Interviewer: The target is an excisionase-family DNA binding domain-containing protein from Brevibacterium: MSDSPMRPRAYSTTDAAKYLGISRHTLEAWRVQGRGPAYRRLGTGHAARAMYLVEDLDSWIDSLETVGGGR

The starting binder is a nanobody, numbered sequentially along its chain: QVQLQESGGGLVQPGGSLRLSCAASGRTISDDGMSWFRQAPGKEREFVAVAQAGGGSTFYADSVQGRFTVSRDDAKNTVYLQMNSLKPEDTAVYYCAIIDIDDSGRVKIYWGQGTQVTVSA

In silico complex, binder last:
Amino acid sequence: MSDSPMRPRAYSTTDAAKYLGISRHTLEAWRVQGRGPAYRRLGTGHAARAMYLVEDLDSWIDSLETVGGGR
Amino acid sequence: QVQLQESGGGLVQPGGSLRLSCAASGRTISDDGMSWFRQAPGKEREFVAVAQAGGGSTFYADSVQGRFTVSRDDAKNTVYLQMNSLKPEDTAVYYCAIIDIDDSGRVKIYWGQGTQVTVSA
């Protein structure tokens, strides 16, 4: 599998939180509240895990209210 | 009012090094994750690196892993990006950013002004 051009295209909740620079607890709370980046569920029933696509993380960042002089 | 100001950009030859700084004012960053993004001409902005709060972990885009190091000095309210082994494809405006949740639960992103990095033969 190292021959695949495989950056992680999907992150666990823990790694997605790192990507965003927020706590894992915050990101989990956002899922409950219906906020934050789009995510996918892998698995069935109550064992389903949330996974975040890099594309969805980036799109969500671009949708945020910007404060300051950046883009 | 929160302001982020990047500095340390410039023109460098391939294989060279630069150290970027992002100084924050109006906010103590010790509890914030501090992120670096970049945007090259004609491209979408992309994530580069993050230094998590409280001496937490760092995380890097694959394209810079092993070449860039993010660090923070909370006493100076500043985050750094050490860029080594620079390549022409690293040419971009580099921005620092903080994603923040205010007391009302509203999510905002604070951006710096940007600093230009040009890597040219």
């Amino acid at each position: 599998m190292s021959d695949s051009p495989m950056r992680p295209r999907a992150y666990s909740t823990t790694d997605a939180a790192k990507y965003l620079g927020i706590s894992r607890h915050t990101l989990e709370a956002w899922r409950v509240q219906g906020r934050g980046p789009a995510y996918r569920r892998l698995g069935t029933g109550h064992a389903a895990r949330a996974m975040y696509l890099v594309e969805d993380l980036d799109s969500w960042i671009d949708s945020l209210e910007t404060v300051g002089g950046g883009r | 009012q929160v302001q982020l100001q990047e500095s340390g950009g410039g023109l460098v030859q391939p294989g060279g090094s630069l150290r970027l700084s992002c100084a924050a004012s109006g906010r103590t960053i010790s509890d914030d994750g501090m992120s670096w993004f970049r945007q090259a001409p004609g491209k979408e902005r992309e994530f580069v690196a993050v230094a998590q709060a409280g001496g937490g972990s760092t995380f890097y885009a694959d394209s810079v892993q092993g070449r860039f190091t993010v660090s923070r000095d909370d006493a100076k309210n500043t985050v750094y990006l050490q860029m080594n082994s620079l390549k022409p494809e690293d040419t971009a405006v580099y921005y620092c950013a903080i994603i923040d949740i205010d007391d009302s639960g509203r999510v905002k992103i604070y951006w710096g002004q940007g600093t230009q990095v040009t890597v040219s033969a």

Designer: Every structure and binding effect discussed here is a computational prediction, not a measurement.

Interviewer: Rate the binder with glutamate in place of Gly33 in CDR1 and glutamine in place of Ser57 in CDR2: helps, hurts, or neutral?

Designer: The starting design has no reliable placement on the target, so the old contacts are unknown. The pair hurts predicted binding, and the variant cannot be placed either.

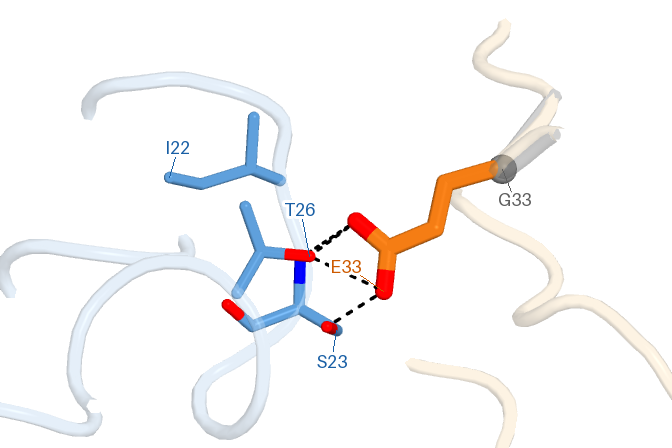
Glutamate (orange) in place of Gly33 (gray, overlaid on the new pose), with target Ile22, Ser23 and Thr26 (blue). These views use one predicted model apiece and draw its polar contacts as dashes; the text follows the consensus of the predictions, so the two can differ.

Interviewer: With serine in place of Ile99 and leucine in place of Ile109, both in CDR3, does the binder hold on more tightly?

Designer: Seemingly not; its modelled grip loosens. Serine gives up hydrophobic bulk and leucine shifts a branch, but neither can be blamed alone.

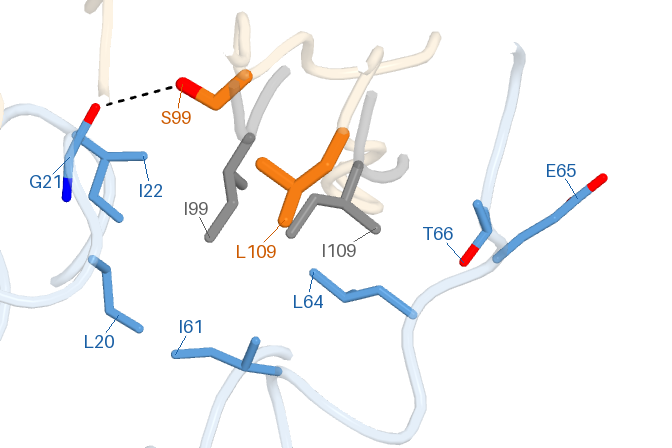
Serine and leucine in place of Ile99 and Ile109, with target Leu20, Ile61 and Leu64.

Interviewer: Do methionine in place of Val107 and leucine in place of Tyr110, in CDR3, hurt binding?

Designer: Yes, they hurt predicted binding. Both new side chains are hydrophobic, but no dependable contacts explain the loss.

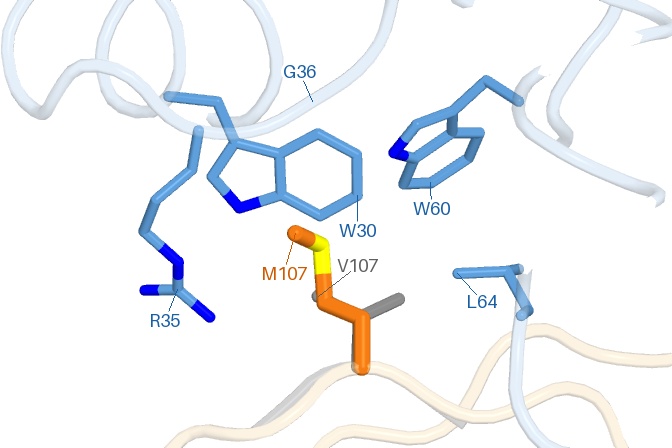
Methionine in place of Val107, with target Trp30, Trp60 and Leu64.

Interviewer: How does arginine in place of CDR3's Ile101 rate?

Designer: Neutral, as computed. The position seems to tolerate a long, charged side chain, though the docking remains uncertain. The mutation is not kept.

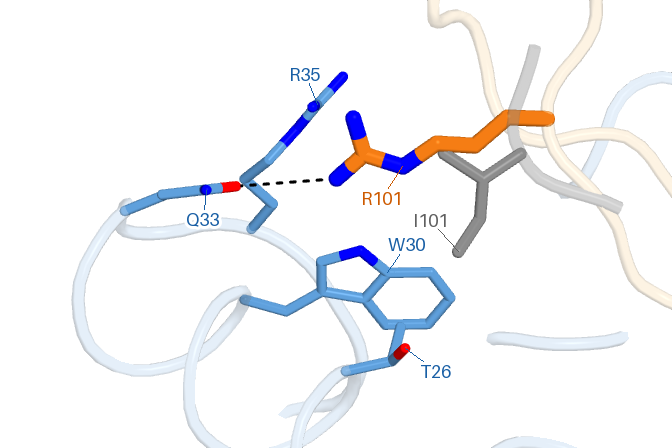
Arginine in place of Ile101, with target Trp30, Gln33 and Arg35.

Interviewer: Does asparagine in place of Tyr110 tighten the binder's hold?

Designer: Seemingly not; its predicted grip stays similar. The aromatic ring appears dispensable in this background, and the start remains the running best.

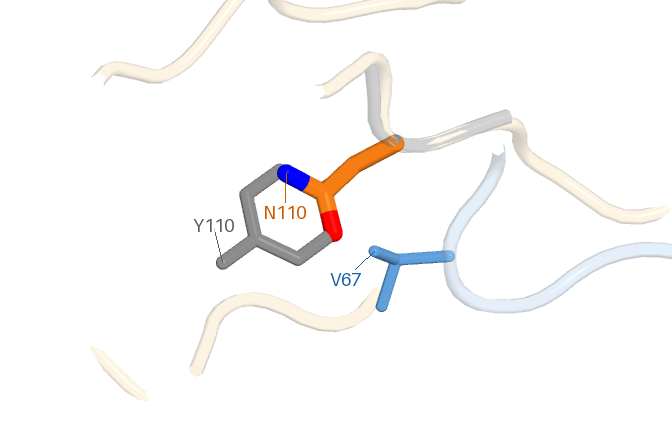
Asparagine in place of Tyr110, with target Val67.

Interviewer: Does the binder suffer from glutamine in place of Ser57 plus glycine in place of Val107?

Designer: Yes, computed binding weakens. Glycine removes a hydrophobic side chain and may loosen CDR3, but glutamine could also contribute.

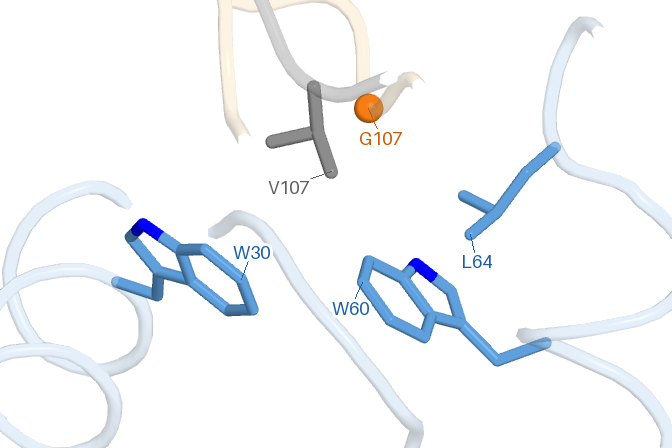
Glycine in place of Val107, with target Trp30, Trp60 and Leu64.

Interviewer: Rate arginine in place of Gly33 with glycine in place of Ser35, both in CDR1.

Designer: They hurt predicted binding. One adds bulk and positive charge, and the other removes a hydroxyl. Without a settled pose, the cause stays open.

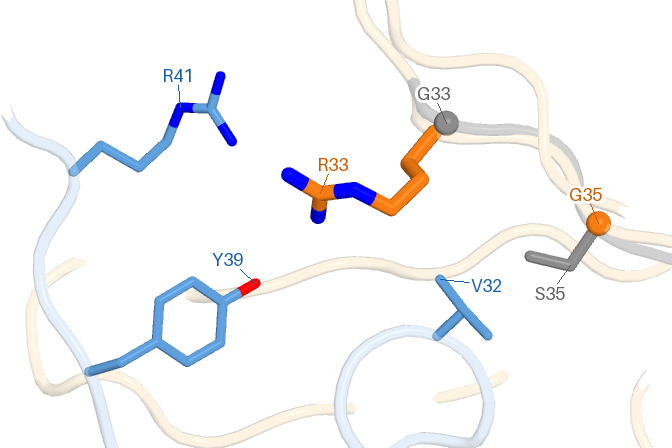
Arginine and glycine in place of Gly33 and Ser35, overlaid in the new pose, with target Val32, Tyr39 and Arg41.

Interviewer: Is the hold tighter with aspartate in place of CDR2's Gln52 and isoleucine in place of CDR3's Val107?

Designer: Seemingly not; the modelled grip slackens. Either the new negative charge or the extra bulk could be responsible.

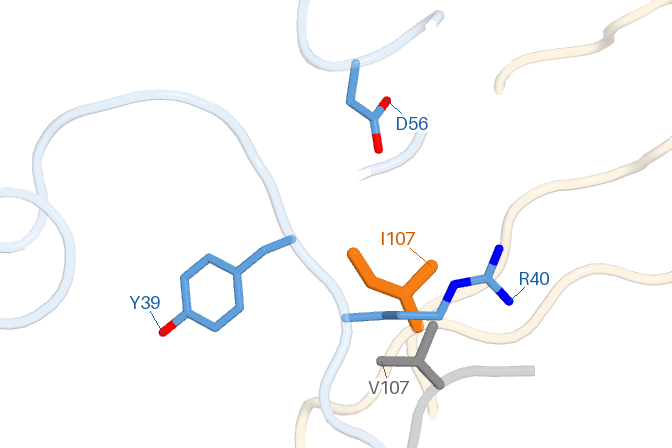
Isoleucine in place of Val107, overlaid in the new pose, with target Tyr39, Arg40 and Asp56.

Interviewer: Do threonine in place of Gly33 and valine in place of Ile109 hurt the binder?

Designer: Yes, binding is expected to weaken. Threonine may restrict the CDR1 backbone, while valine offers less hydrophobic surface in CDR3.

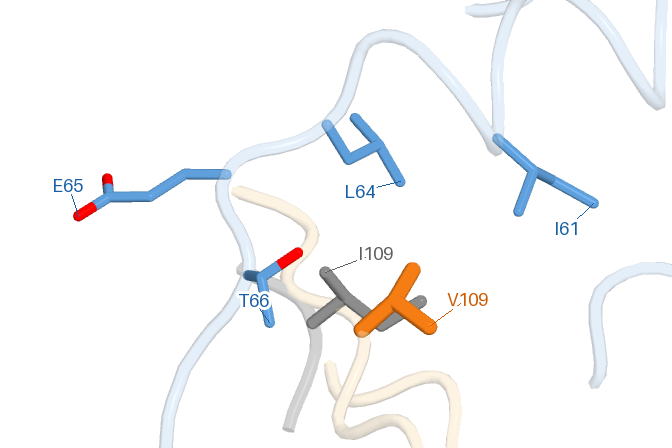
Valine in place of Ile109, with target Ile61, Leu64 and Thr66.

Interviewer: Alanine in place of the binder's Ser57, with threonine in place of Ile109: helps, hurts, or neutral?

Designer: Hurts, by prediction. CDR2 loses a hydroxyl and CDR3 gains one, with no trustworthy contacts to show which matters.

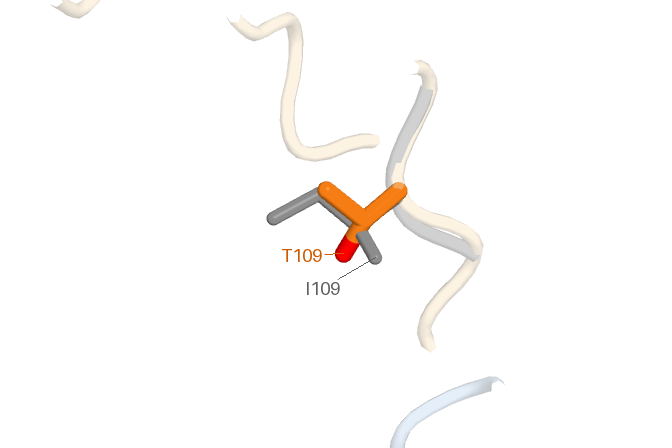
Threonine in place of Ile109, overlaid in the new pose, with no target residue close enough to draw.

Interviewer: Does the binder grip harder with histidine in place of Ser35 and valine in place of Ile99?

Designer: Seemingly not; its computed hold loosens. A CDR1 side chain grows as one in CDR3 shrinks, but the placement is too uncertain to explain the result.

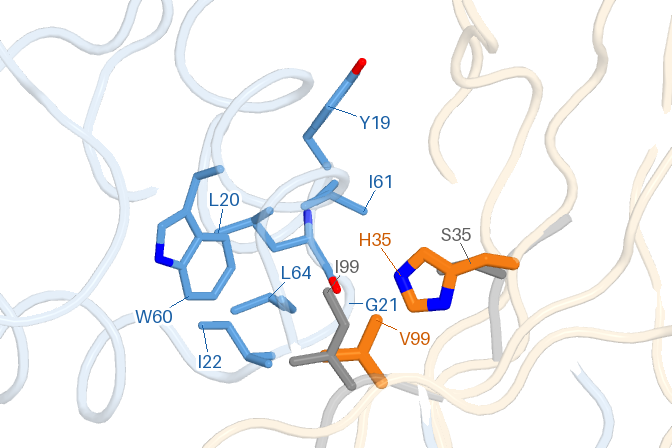
Histidine and valine in place of Ser35 and Ile99, with target Tyr19, Leu20 and Ile61.

Interviewer: Does aspartate in place of the binder's Gly33, alone, hurt binding?

Designer: Yes, it hurts predicted binding. Every design replacing this glycine fares worse, whether the newcomer is acidic, basic or neutral, which suggests a need for smallness or backbone freedom. The start is still the running best.

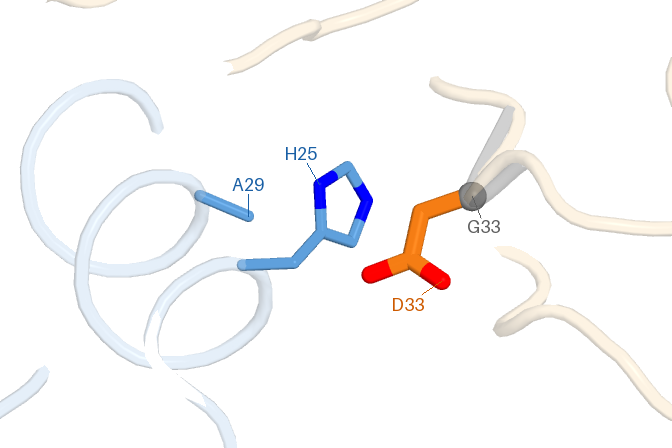
Aspartate in place of Gly33, overlaid in the new pose, with target His25 and Ala29.

Interviewer: Rate threonine in place of Ile29 in CDR1 with arginine in place of Lys108 in CDR3.

Designer: The pair helps predicted binding and becomes the running best. The complex now has a credible pose, in which Arg108 rests against target Glu65 and Thr29 makes no lasting target contact. Arginine's broad, positive end may suit that acidic neighbor, though threonine could contribute by reshaping CDR1.

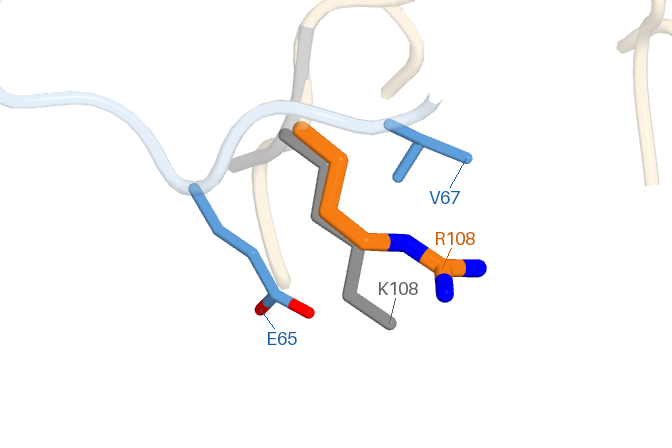
Arginine in place of Lys108, with target Glu65 and Val67.

Interviewer: On that background, does glutamate in place of Ile109 make the binder hold more tightly?

Designer: Ile109 lies against target Leu64 and Thr66, and its backbone hydrogen-bonds to the backbones of target Glu65 and Val67. With glutamate, the predicted grip loosens greatly and the pose becomes unreliable. A charge beside the target's leucine probably costs hydrophobic packing and may disturb the backbone pairing.

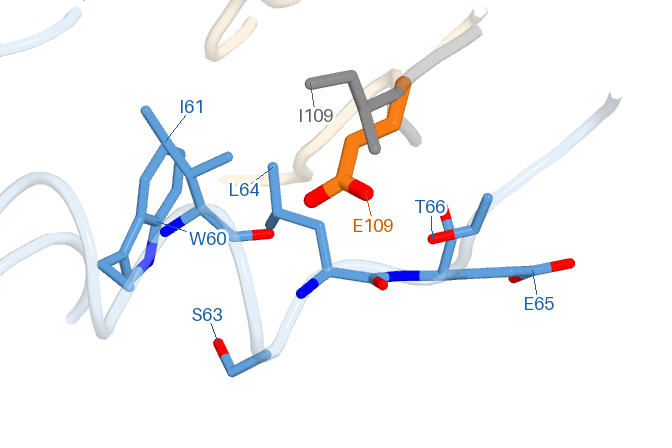
Glutamate in place of Ile109, overlaid on the earlier pose, with target Leu64, Glu65 and Thr66.

Interviewer: The binder's Tyr110 leans on target Val67. Does glutamate in place of Tyr110 hurt binding?

Designer: Yes, modelled binding weakens, and no clear pose remains. Charge may sit poorly against that valine. Since asparagine is neutral in the starting background, losing the ring may not be the whole explanation.

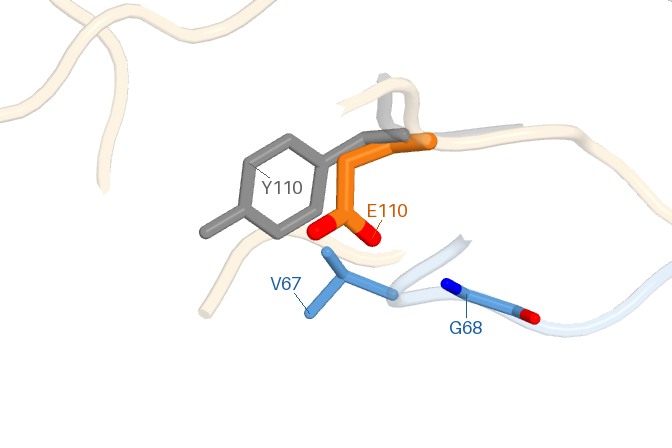
Glutamate in place of Tyr110, with target Val67 and Gly68.

Interviewer: Rate lysine in place of Ile109 with methionine in place of Tyr110, where the binder meets the target's Leu64 to Val67 stretch.

Designer: They hurt predicted binding badly, leaving no dependable placement. Methionine's share is unknown, but large losses with both lysine and glutamate suggest that position 109 dislikes either charge.

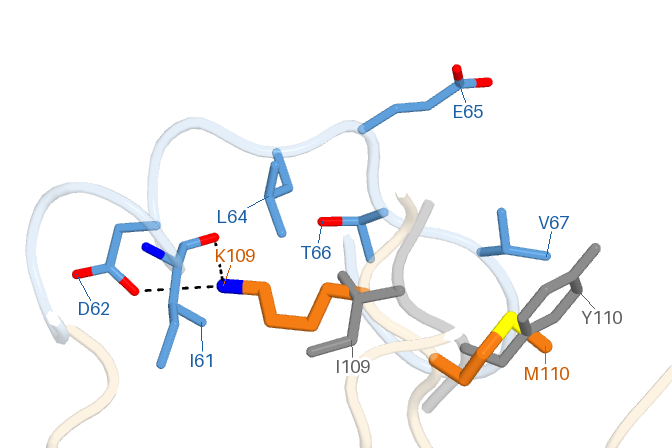
Lysine and methionine in place of Ile109 and Tyr110, with target Leu64, Thr66 and Val67.

Interviewer: Does the binder hold more tightly with asparagine in place of Asp32 in CDR1 and leucine in place of Gln52 in CDR2?

Designer: Asp32 only grazes target Gly21, while Gln52 brushes target Ala17, Lys18, Gly21 and Ile22. Seemingly yes: the predicted grip is far tighter, making this the running best. Asn32 now sits against target Ile22, and Leu52 against target Lys18 and Gly21. Shedding a charge may ease the approach to isoleucine, and leucine may suit lysine's hydrocarbon stem. Neither mutation can take sole credit.

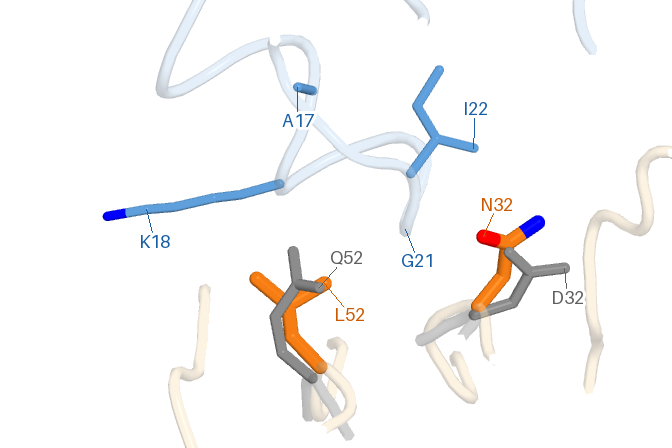
Asparagine and leucine in place of Asp32 and Gln52, with target Lys18, Gly21 and Ile22.

Interviewer: CDR1's Asp31 has no consistent target contact. Does glycine in place of Asp31 hurt binding?

Designer: No, it helps predicted binding and joins the running best. Gly31 has no stable contact either, but elsewhere binder Ile99 gains packing against target Ile61, and binder Arg106 forms a salt bridge with target Glu65. The effect looks indirect, perhaps through a freer or less negative loop.

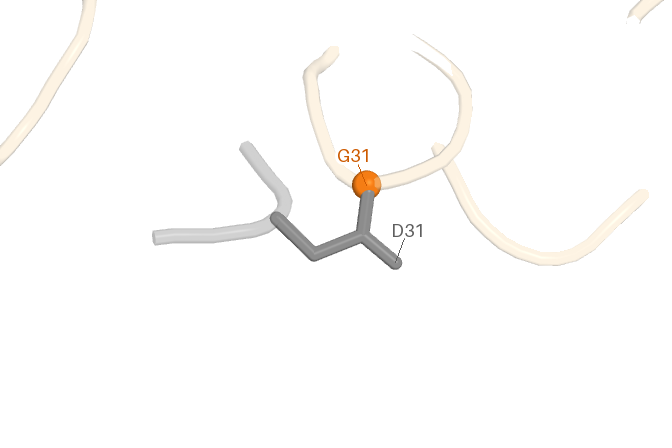
Glycine in place of Asp31, with no target residue close enough to draw.

Interviewer: Rate leucine in place of Ile99 with glycine in place of Arg108, both in CDR3.

Designer: Ile99 nestles among target Leu20, Ile61 and Leu64, and Arg108 lies along target Glu65 and Val67. The pair hurts computed binding. Leu99 keeps target Leu64 and reaches Trp60 but loses Leu20 and Ile61, while Gly108 only skims target Leu64, Glu65 and Val67. Both altered branching and the missing arginine could spoil the fit.

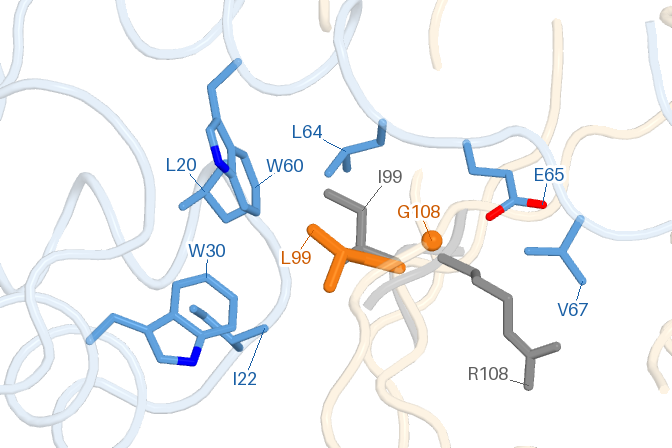
Leucine and glycine in place of Ile99 and Arg108, with target Leu20, Trp60, Leu64 and Glu65.

Interviewer: Which design is best overall?

Designer: The one carrying Thr29, Gly31, Asn32, Leu52 and Arg108, confidently placed and predicted to bind far better than the start: QVQLQESGGGLVQPGGSLRLSCAASGRTTSGNGMSWFRQAPGKEREFVAVALAGGGSTFYADSVQGRFTVSRDDAKNTVYLQMNSLKPEDTAVYYCAIIDIDDSGRVRIYWGQGTQVTVSA

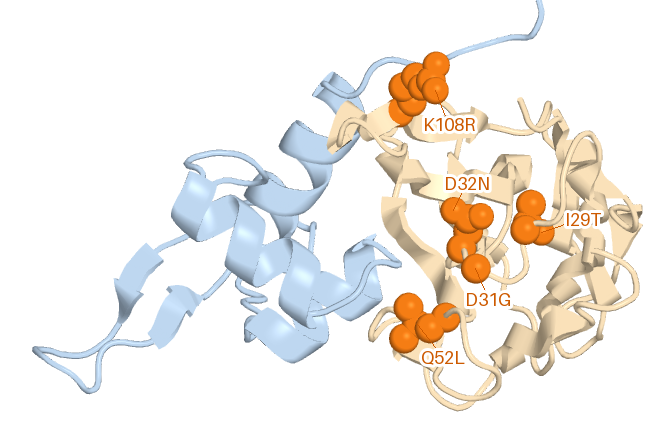
The final complex, with the target pale blue, the binder pale orange and side chains that differ from the start as orange spheres.

Interviewer: What does this target want from a binder?

Designer: The predictions favor a hydrophobic CDR3 face: Ile99 against target Leu20, Ile61 and Leu64, and Val107 against target Trp30, Trp60 and Leu64. Binder Ile101 also meets Trp30. Binder Ile109 covers target Leu64 and Thr66 while pairing its backbone with Glu65, and binder Tyr110 covers target Val67. Arginines at binder positions 106 and 108 suit the acidic Glu65.

In the other loops, they favor Gly33, whose backbone hydrogen-bonds to target Gly21, along with glycine at 31 and the combination of Asn32 and Leu52. CDR2's Phe59 spans target Tyr11, Asp15, Lys18 and Tyr19. The framework contributes too, with Phe37 on target Ile61, Phe47 on target Tyr19, and Arg45 in a salt bridge with target Asp62.

The predictions argue against a side chain at binder position 33, charge at 109 and glutamate at 110. Replacing Ile99 or Val107, even conservatively, also looks risky, though that evidence comes only from paired mutations.